Mutating a nanobody against a Micromonosporaceae membrane protein

The target is a membrane protein from Micromonosporaceae.

Target sequence: MILLTFAIVQAGLFYFAQSIALGAATQGVSAGRGYQADAAAGQRRASNFLNSVGVGLDDPQVTVIRTATEIRVTVTGHAVSVLPGLTWTVTKTAHGPIERPTTP

Starting nanobody, numbered sequentially rather than by an antibody scheme: EVQLVESGGGVVQPGGSLRLSCAASGFTISRKLLYWYRQAAGIERELIASIIPDGDADYVDSVKGRFTISRDNSENTMYLQMNSLRAEDTGLYYCATSRWRSGRIENVWGQGTLVTVSS

Here is the predicted structure of the unmutated complex.
């Protein structure tokens, strides 16, 4: 009975952490895919999202790779664990095409 | 305290190879996203490679296919194998990671190791 409750809570915490990581990655893609943007813009937006949420994803890290055709944002961190000594690593990557400029 | 120390830089001819090392202390690299940055004279540091805790690597276009990032968890050390080096690869190479501190993400940098590609 108690073990099932911990398992349900742990699953919810893991899902919440995944949602946060994906949300941050998506924000980074949105900010970094613009024709005037660079990888730093994606980094700032993803980091700002994680700072504003502030909970649910421990030790978050963000990597942004912007190529000629796409941007990839990877967010990693750890879900809150109700089981001591266990670590639940979350990694989520979002992709997006680089926005094409509108020529004057 | 969290520290990163780069080594393995030097002078090499075009087409040559170098392997850079990044020794970590104060944290365990197996659970961290790790980066390599490069800084040429007069320009800002640029990310060139990253490796996630599960071991997948990602690279910028300018180094893809020539550089390989890896880690050795037993030595708590990250590596960057640089092959087919070119003159434009010259610069200071930094390893880095980030941490959550005071409600924000903060970068942690090494001191840098100089790579010079010259004939």
């Amino acid at each position: 009975m108690i073990l099932l409750t911990f398992a349900i809570v742990q699953a919810g915490l893991f899902y919440f952490a995944q949602s946060i990581a994906l949300g941050a990655a998506t924000q980074g893609v949105s900010a970094g895919r613009g024709y005037q943007a660079d990888a730093a813009a994606g980094q700032r937006r993803a980091s700002n999202f994680l700072n504003s949420v502030g909970v649910g994803l421990d030790d978050p890290q963000v990597t942004v790779i912007r190529t000629a055709t796409e941007i990839r944002v990877t967010v990693t961190g750890h879900a809150v664990s109700v089981l001591p000594g266990l670590t639940w690593t979350v990694t989520k990557t979002a992709h997006g095409p680089i926005e094409r400029p509108t020529t004057p | 305290e969290v520290q990163l120390v780069e080594s393995g830089g030097g002078v090499v001819q075009p087409g040559g190879s170098l392997r850079l090392s990044c020794a970590a202390s104060g944290f365990t690299i197996s659970r961290k996203l790790l980066y390599w940055y490069r800084q040429a004279a007069g320009i800002e540091r640029e990310l060139i490679a990253s490796i996630i805790p599960d071991g997948d690597a990602d690279y910028v276009d300018s180094v893809k296919g020539r550089f390989t990032i890896s880690r050795d968890n037993s030595e708590n050390t990250m590596y960057l194998q640089m092959n087919s080096l070119r003159a434009e690869d010259t610069g200071l190479y930094y390893c880095a990671t980030s941490r959550w501190r005071s409600g924000r993400i903060e970068n942690v940098w090494g001191q840098g190791t100089l790579v010079t590609v010259s004939s």

Every structure and outcome here is a computed prediction, plausible but unconfirmed by experiment.

Round 1. What happens when the starting nanobody takes R31N and L33Q in CDR1 and P53L in CDR2?

Result: Computed binding goes down sharply. Originally, L33 forms a backbone hydrogen bond to target Q61 and packs against Q61, T63 and T76, while R31 rests on target H78 and T87, and P53 on target T89. Polar glutamine may suit the leucine's site poorly, but the variant cannot be placed reliably, so the cause is uncertain. The start remains the working design.

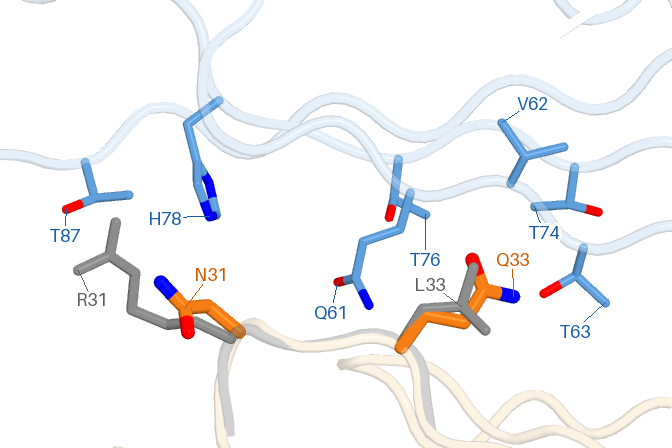
L33Q and R31N are overlaid on the earlier pose near target Q61, T63, T76 and H78, with old side chains gray, new ones orange and target residues blue. Here and below, any dashes link polar atoms that lie close in one sampled model; the description keeps to bonds found in a majority of the models.

Round 2. How does the nanobody fare with R31Q and the CDR2 mutation D58Y?

Result: It ranks worse. Q31 only grazes target H78 and T87, where arginine packed. Y58 lies against target R72 but gives up the aspartate's salt bridge to it and its contact with target I65. Either mutation could be responsible, and neither is kept.

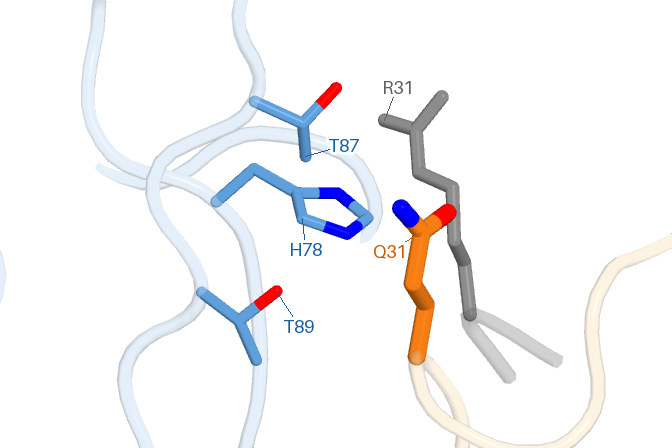
R31Q is shown beside target H78, T87 and T89.

Round 3. What comes of combining R31N with S50R in CDR2 and S98R in CDR3?

Result: The set is predicted to weaken binding greatly and is dropped. In the working design, S50 brushes target T63 and S98 hydrogen bonds to target Q61. Long, charged arginines may not fit where these serines sit, though no dependable pose emerges to confirm it.

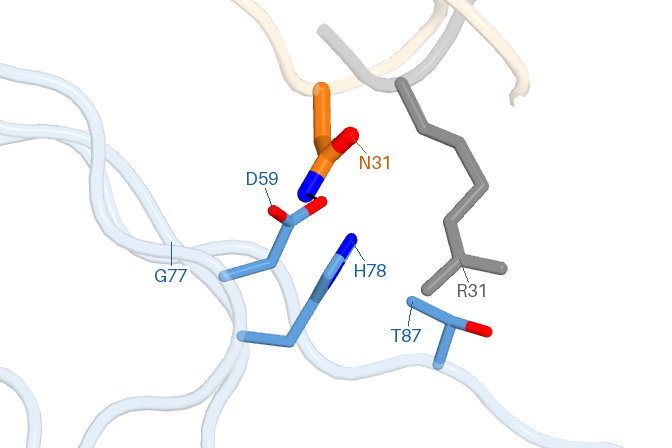
R31N appears with target D59, H78 and T87.

Round 4. What about Y59P in CDR2, with S98W and W100Y in CDR3?

Result: This variant ranks far worse and is set aside. Before mutation, W100 covers target L50, N51 and P60, whereas Y59 hardly reaches target I65 and R72. Tyrosine offers less surface than tryptophan, proline restricts the backbone, and position 98 gains bulk. Any of these could matter, as the new contacts are uncertain.

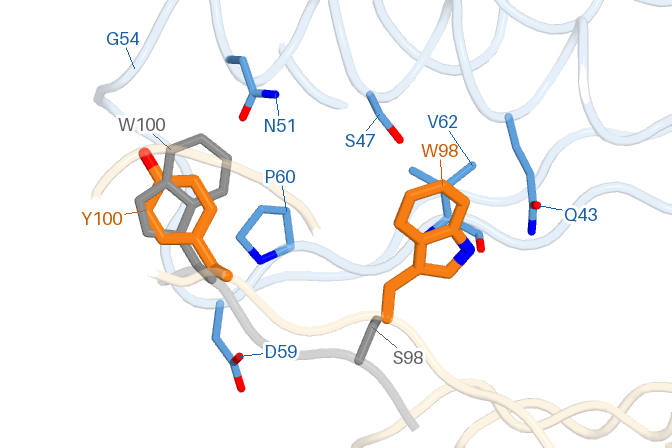
W100Y and S98W are drawn with target S47, N51, D59 and P60.

Round 5. How do R31A, S98H and W100T affect the prediction?

Result: They are expected to reduce affinity severely and are discarded. Alanine and threonine remove much of the side chain that meets the target at 31 and 100, and histidine replaces a serine bonded to target Q61. Lost packing is a reasonable guess, but the model finds no convincing complex.

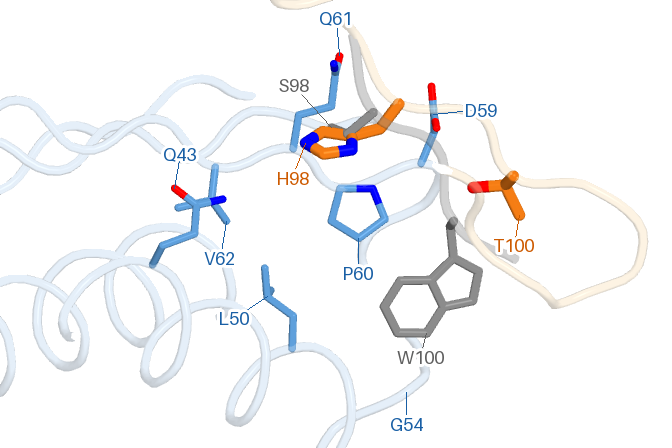
W100T and S98H are laid onto the earlier pose near target L50, P60 and Q61.

Round 6. What does I105N in CDR3 do alone?

Result: Computed binding is essentially unchanged. Isoleucine packs against target S47 and P60, whereas the asparagine hydrogen bonds to target Q43 and the backbone of P60 and V62. Nanobody G103 gains a backbone bond to target N51, but R31 and L33 lose some packing. Gains and losses appear to cancel, and the mutation is not adopted.

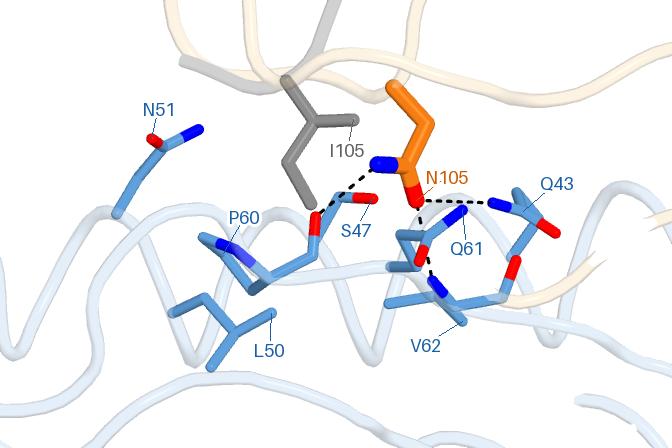
I105N is shown among target Q43, S47, P60 and V62.

Round 7. What follows from K32Y in CDR1 together with Y59L and I105Y?

Result: The combination is predicted to diminish binding greatly and is not kept. K32Y removes the charge behind a salt bridge to target D59, and I105Y brings a large ring to the site by target P60. Y59 had little contact to lose. Without a trustworthy pose, the effects remain conjecture.

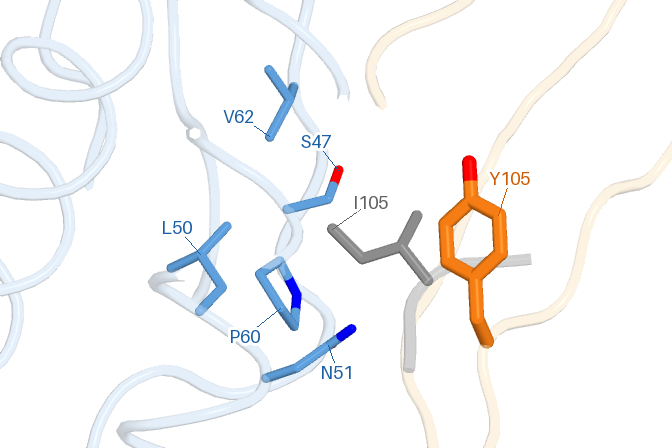
I105Y is overlaid on the earlier pose beside target S47, P60 and V62.

Round 8. How does the single mutation S50Y fare?

Result: It is predicted to strengthen binding. Serine scarcely reaches target T63, but tyrosine lies across the target's strand residues T63, I65 and T74 and hydrogen bonds to T74. The ring seems to fill unused space while its hydroxyl finds a polar partner. Although nanobody L47 and I105 lose some contacts, this becomes the working design.

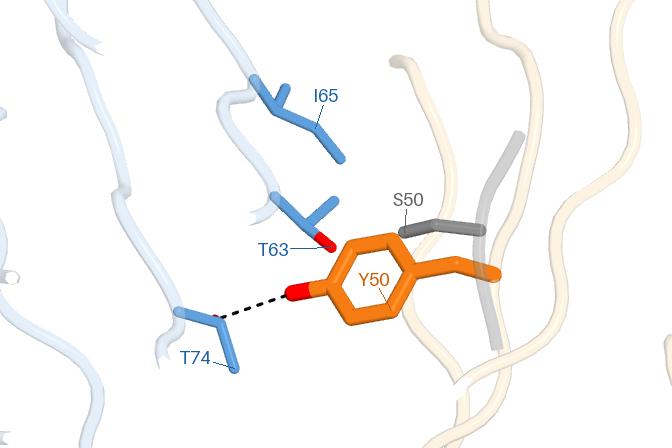
S50Y is drawn with target T63, I65 and T74.

Round 9. With Y50 in place, what do R31Y and I105N do?

Result: Computed binding goes up, and both join the working design. Y31 keeps the arginine's backbone bond to target H78 and its packing on T87, though not its hydrogen bond to T87. N105 again bonds to target Q43 and the backbone of P60 and V62, and G103 to target N51. Since I105N alone was neutral earlier, the gain may come from Y31 or from the combination.

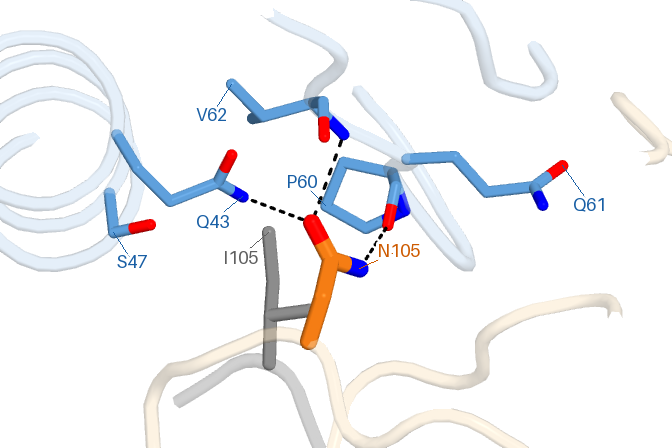
I105N appears beside target Q43, P60, Q61 and V62.

Round 10. What is the effect of K32N alone?

Result: It is expected to reduce affinity drastically, so lysine stays. The variant has no well-defined placement on the target. Short, neutral asparagine cannot reproduce the salt bridge to target D59, which suggests that this charge pair helps anchor the nanobody.

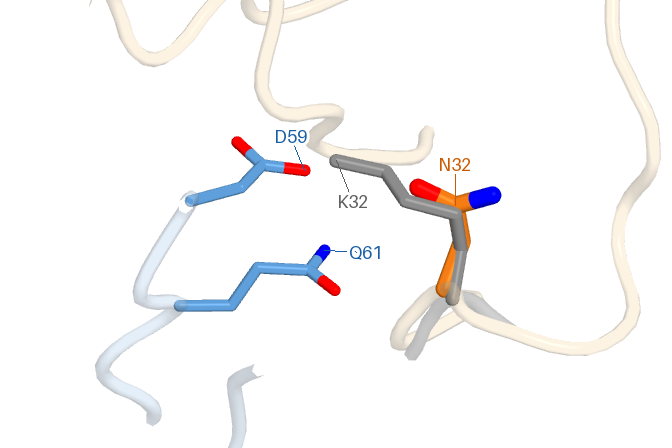
K32N is laid onto the earlier pose near target D59 and Q61.

Round 11. What if K32R is paired with the reversion Y50S?

Result: The pair ranks far worse and is dropped. Arginine preserves the positive charge that faces target D59 but changes its shape, while serine removes the ring covering target T63, I65 and T74. The pose is unresolved, and with the tyrosine also gone, arginine cannot be judged separately.

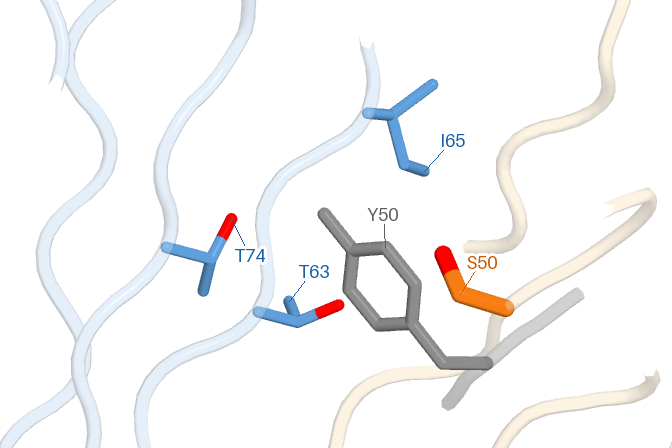
Y50S is shown with target T63, I65 and T74.

Round 12. How do Y31N and the CDR3 mutations G103Y and N105Y perform?

Result: Computed binding goes down steeply, and the working design stands. N105Y removes the amide that bonds to target Q43 and the nearby backbone, Y31N removes the ring on target T87, and G103Y enlarges a glycine beside target N51. Crowding in CDR3 is plausible, but no reliable complex shows it.

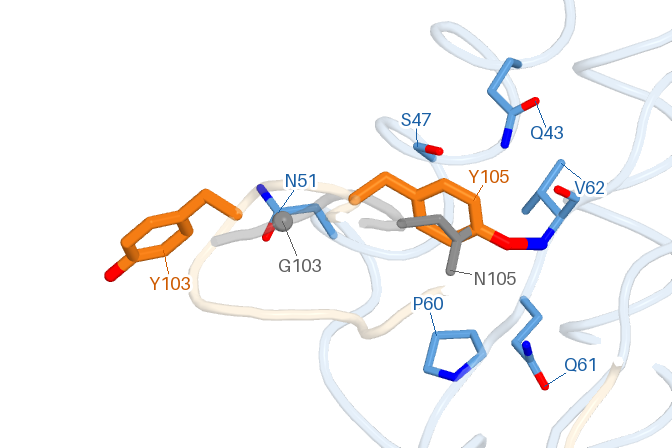
N105Y and G103Y are drawn near target Q43, N51, P60 and V62.

Round 13. What happens with L33T plus T97N and W100V in CDR3?

Result: These are predicted to weaken binding greatly, and none is kept. T33 retains the backbone bond to target Q61 but trades packing for a hydrogen bond to target T76. N97 loses the threonine's bond to target Q61, and neighbouring S98 loses its own. V100 still meets target S47 and P60 and makes new contacts, but no longer reaches L50. The new contacts apparently cannot offset the smaller nonpolar side chains and the disturbed bonding around Q61.

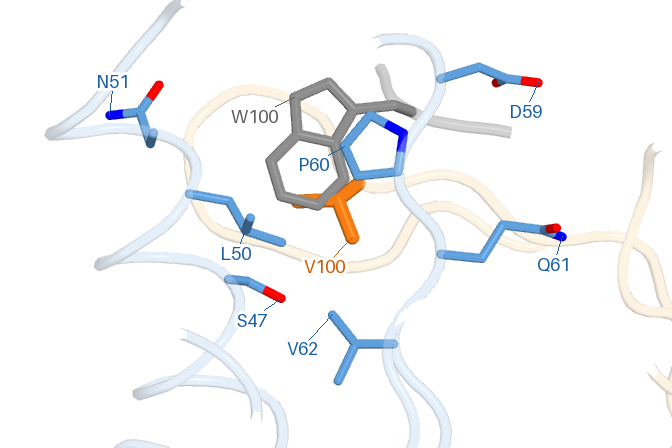
W100V appears among target S47, L50, P60, Q61 and V62.

Round 14. What comes of D54E and D58V in CDR2, with N107P in CDR3?

Result: The set is expected to enhance affinity and enters the working design. The longer E54 hydrogen bonds to target T91, where aspartate had no stable contact. V58 trades the salt bridge with target R72 for packing against it, and nanobody K64 no longer sits near that like charge. Framework L47 regains target I65. Position 107 makes no lasting contact before or after, although proline might stiffen the loop. No single mutation can take the credit.

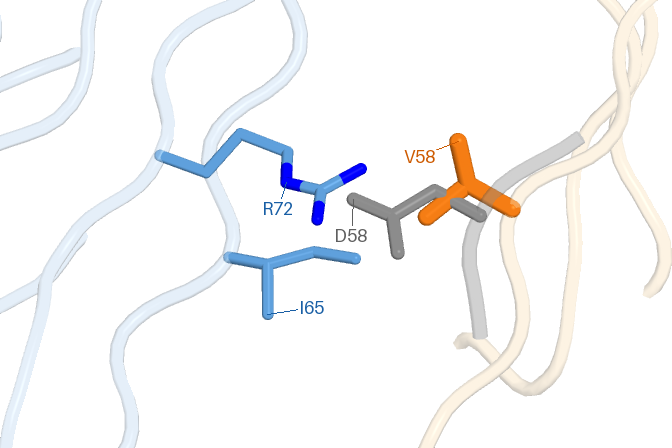
D58V is shown beside target I65 and R72.

Round 15. What do the reversions Y50S and V58D do together?

Result: The variant ranks far worse, so Y50 and V58 stay. D58 recovers its salt bridge to target R72, but S50 loses the tyrosine's hold on target T63, I65 and T74. Given round 8, the missing ring probably explains at least part of the drop.

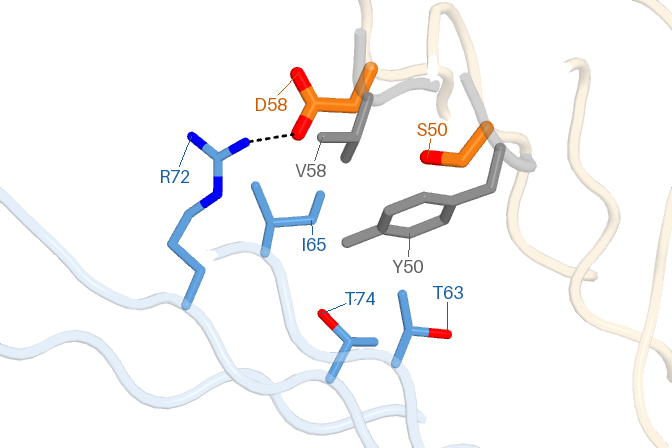
Y50S and V58D are drawn with target T63, I65, R72 and T74.

Round 16. How does Y50W compare?

Result: Tryptophan is predicted to diminish binding sharply and is rejected. It still rests on target T63 and I65, but loses both packing and hydrogen bonding with T74, and nanobody V58 parts from target R72. The site seems to call for tyrosine's particular shape and hydroxyl.

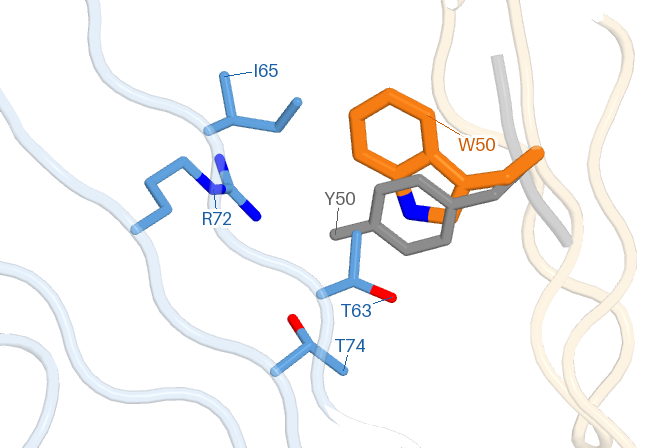
Y50W appears with target T63, I65, R72 and T74.

Round 17. What is the effect of E54V with G103F?

Result: Computed binding goes down a long way, and neither is kept. V54 loses the hydrogen bond to target T91. F103 keeps the backbone bond to target N51 and adds packing there, while Y31 loses its bond to target H78. The cost may lie in the lost polar contacts or in replacing a flexible glycine.

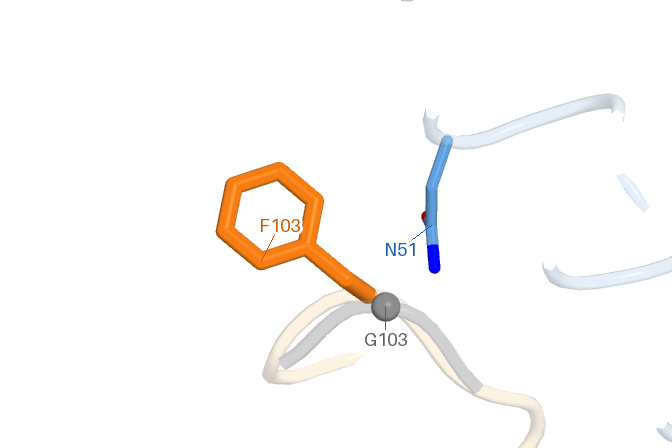
G103F is shown next to target N51.

Round 18. How do the CDR1 mutations S30H and Y35D fare?

Result: They rank far worse and are left out. Position 30 has no consistent target contact with either residue. Y35 packs against and hydrogen bonds to target T63, which the short aspartate only skims, and Y31 again loses its bond to target H78. Y35D is the likelier cause, though it is not tested alone.

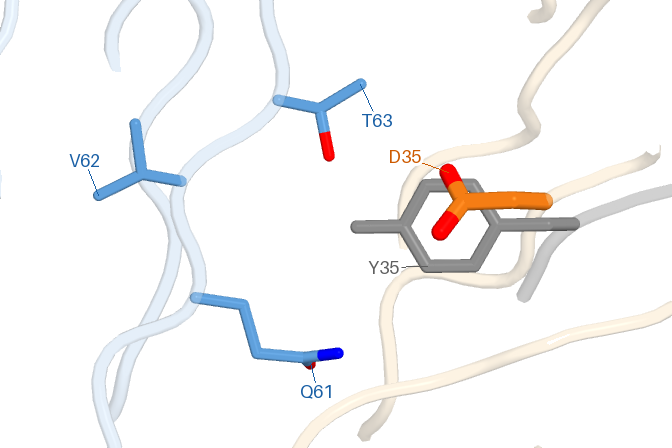
Y35D is drawn beside target Q61, V62 and T63.

The best design overall is the working design from round 14. It carries R31Y, S50Y, D54E, D58V, I105N and N107P, ranks far better than the start, and has a confidently predicted interface.

Final sequence: EVQLVESGGGVVQPGGSLRLSCAASGFTISYKLLYWYRQAAGIERELIAYIIPEGDAVYVDSVKGRFTISRDNSENTMYLQMNSLRAEDTGLYYCATSRWRSGRNEPVWGQGTLVTVSS

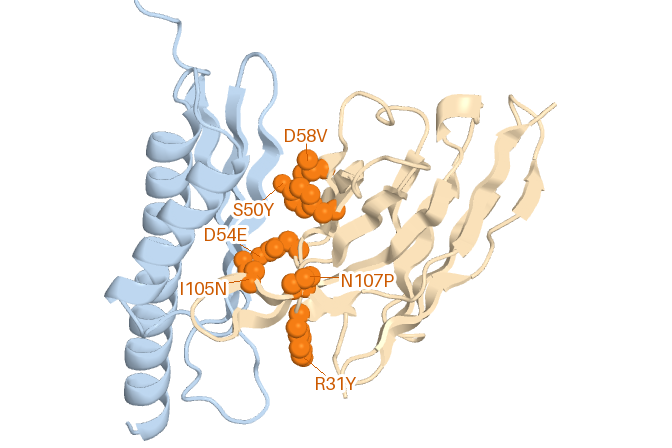
The final complex has the target in pale blue and the nanobody in pale orange, with side chains that differ from the start as orange spheres.

Against this target, the predictions favor a binder that covers the threonine-rich strands while offering them hydrogen bonds. Single mutations give the clearest support to tyrosine at 50, over target T63, I65 and T74, and lysine at 32, opposite target D59. Grouped mutations suggest keeping nonpolar L33 on target T76, aromatic Y35 on target T63, small polar T97 and S98 at target Q61, and bulky W100 against target L50 and P60. Also favored, though only in combination, are Y31 on target T87, N105 bonding to the target backbone, E54 reaching target T91, V58 against target R72, and P107.

The predictions argue against losing the charge at 32 or replacing Y50 with serine or tryptophan. Less directly, they disfavor shrinking 35 or 100 and putting large side chains at 98, 103 or 105. Charge pairs are best judged individually: the salt bridge to target R72 appears dispensable, while the one to target D59 appears worth protecting.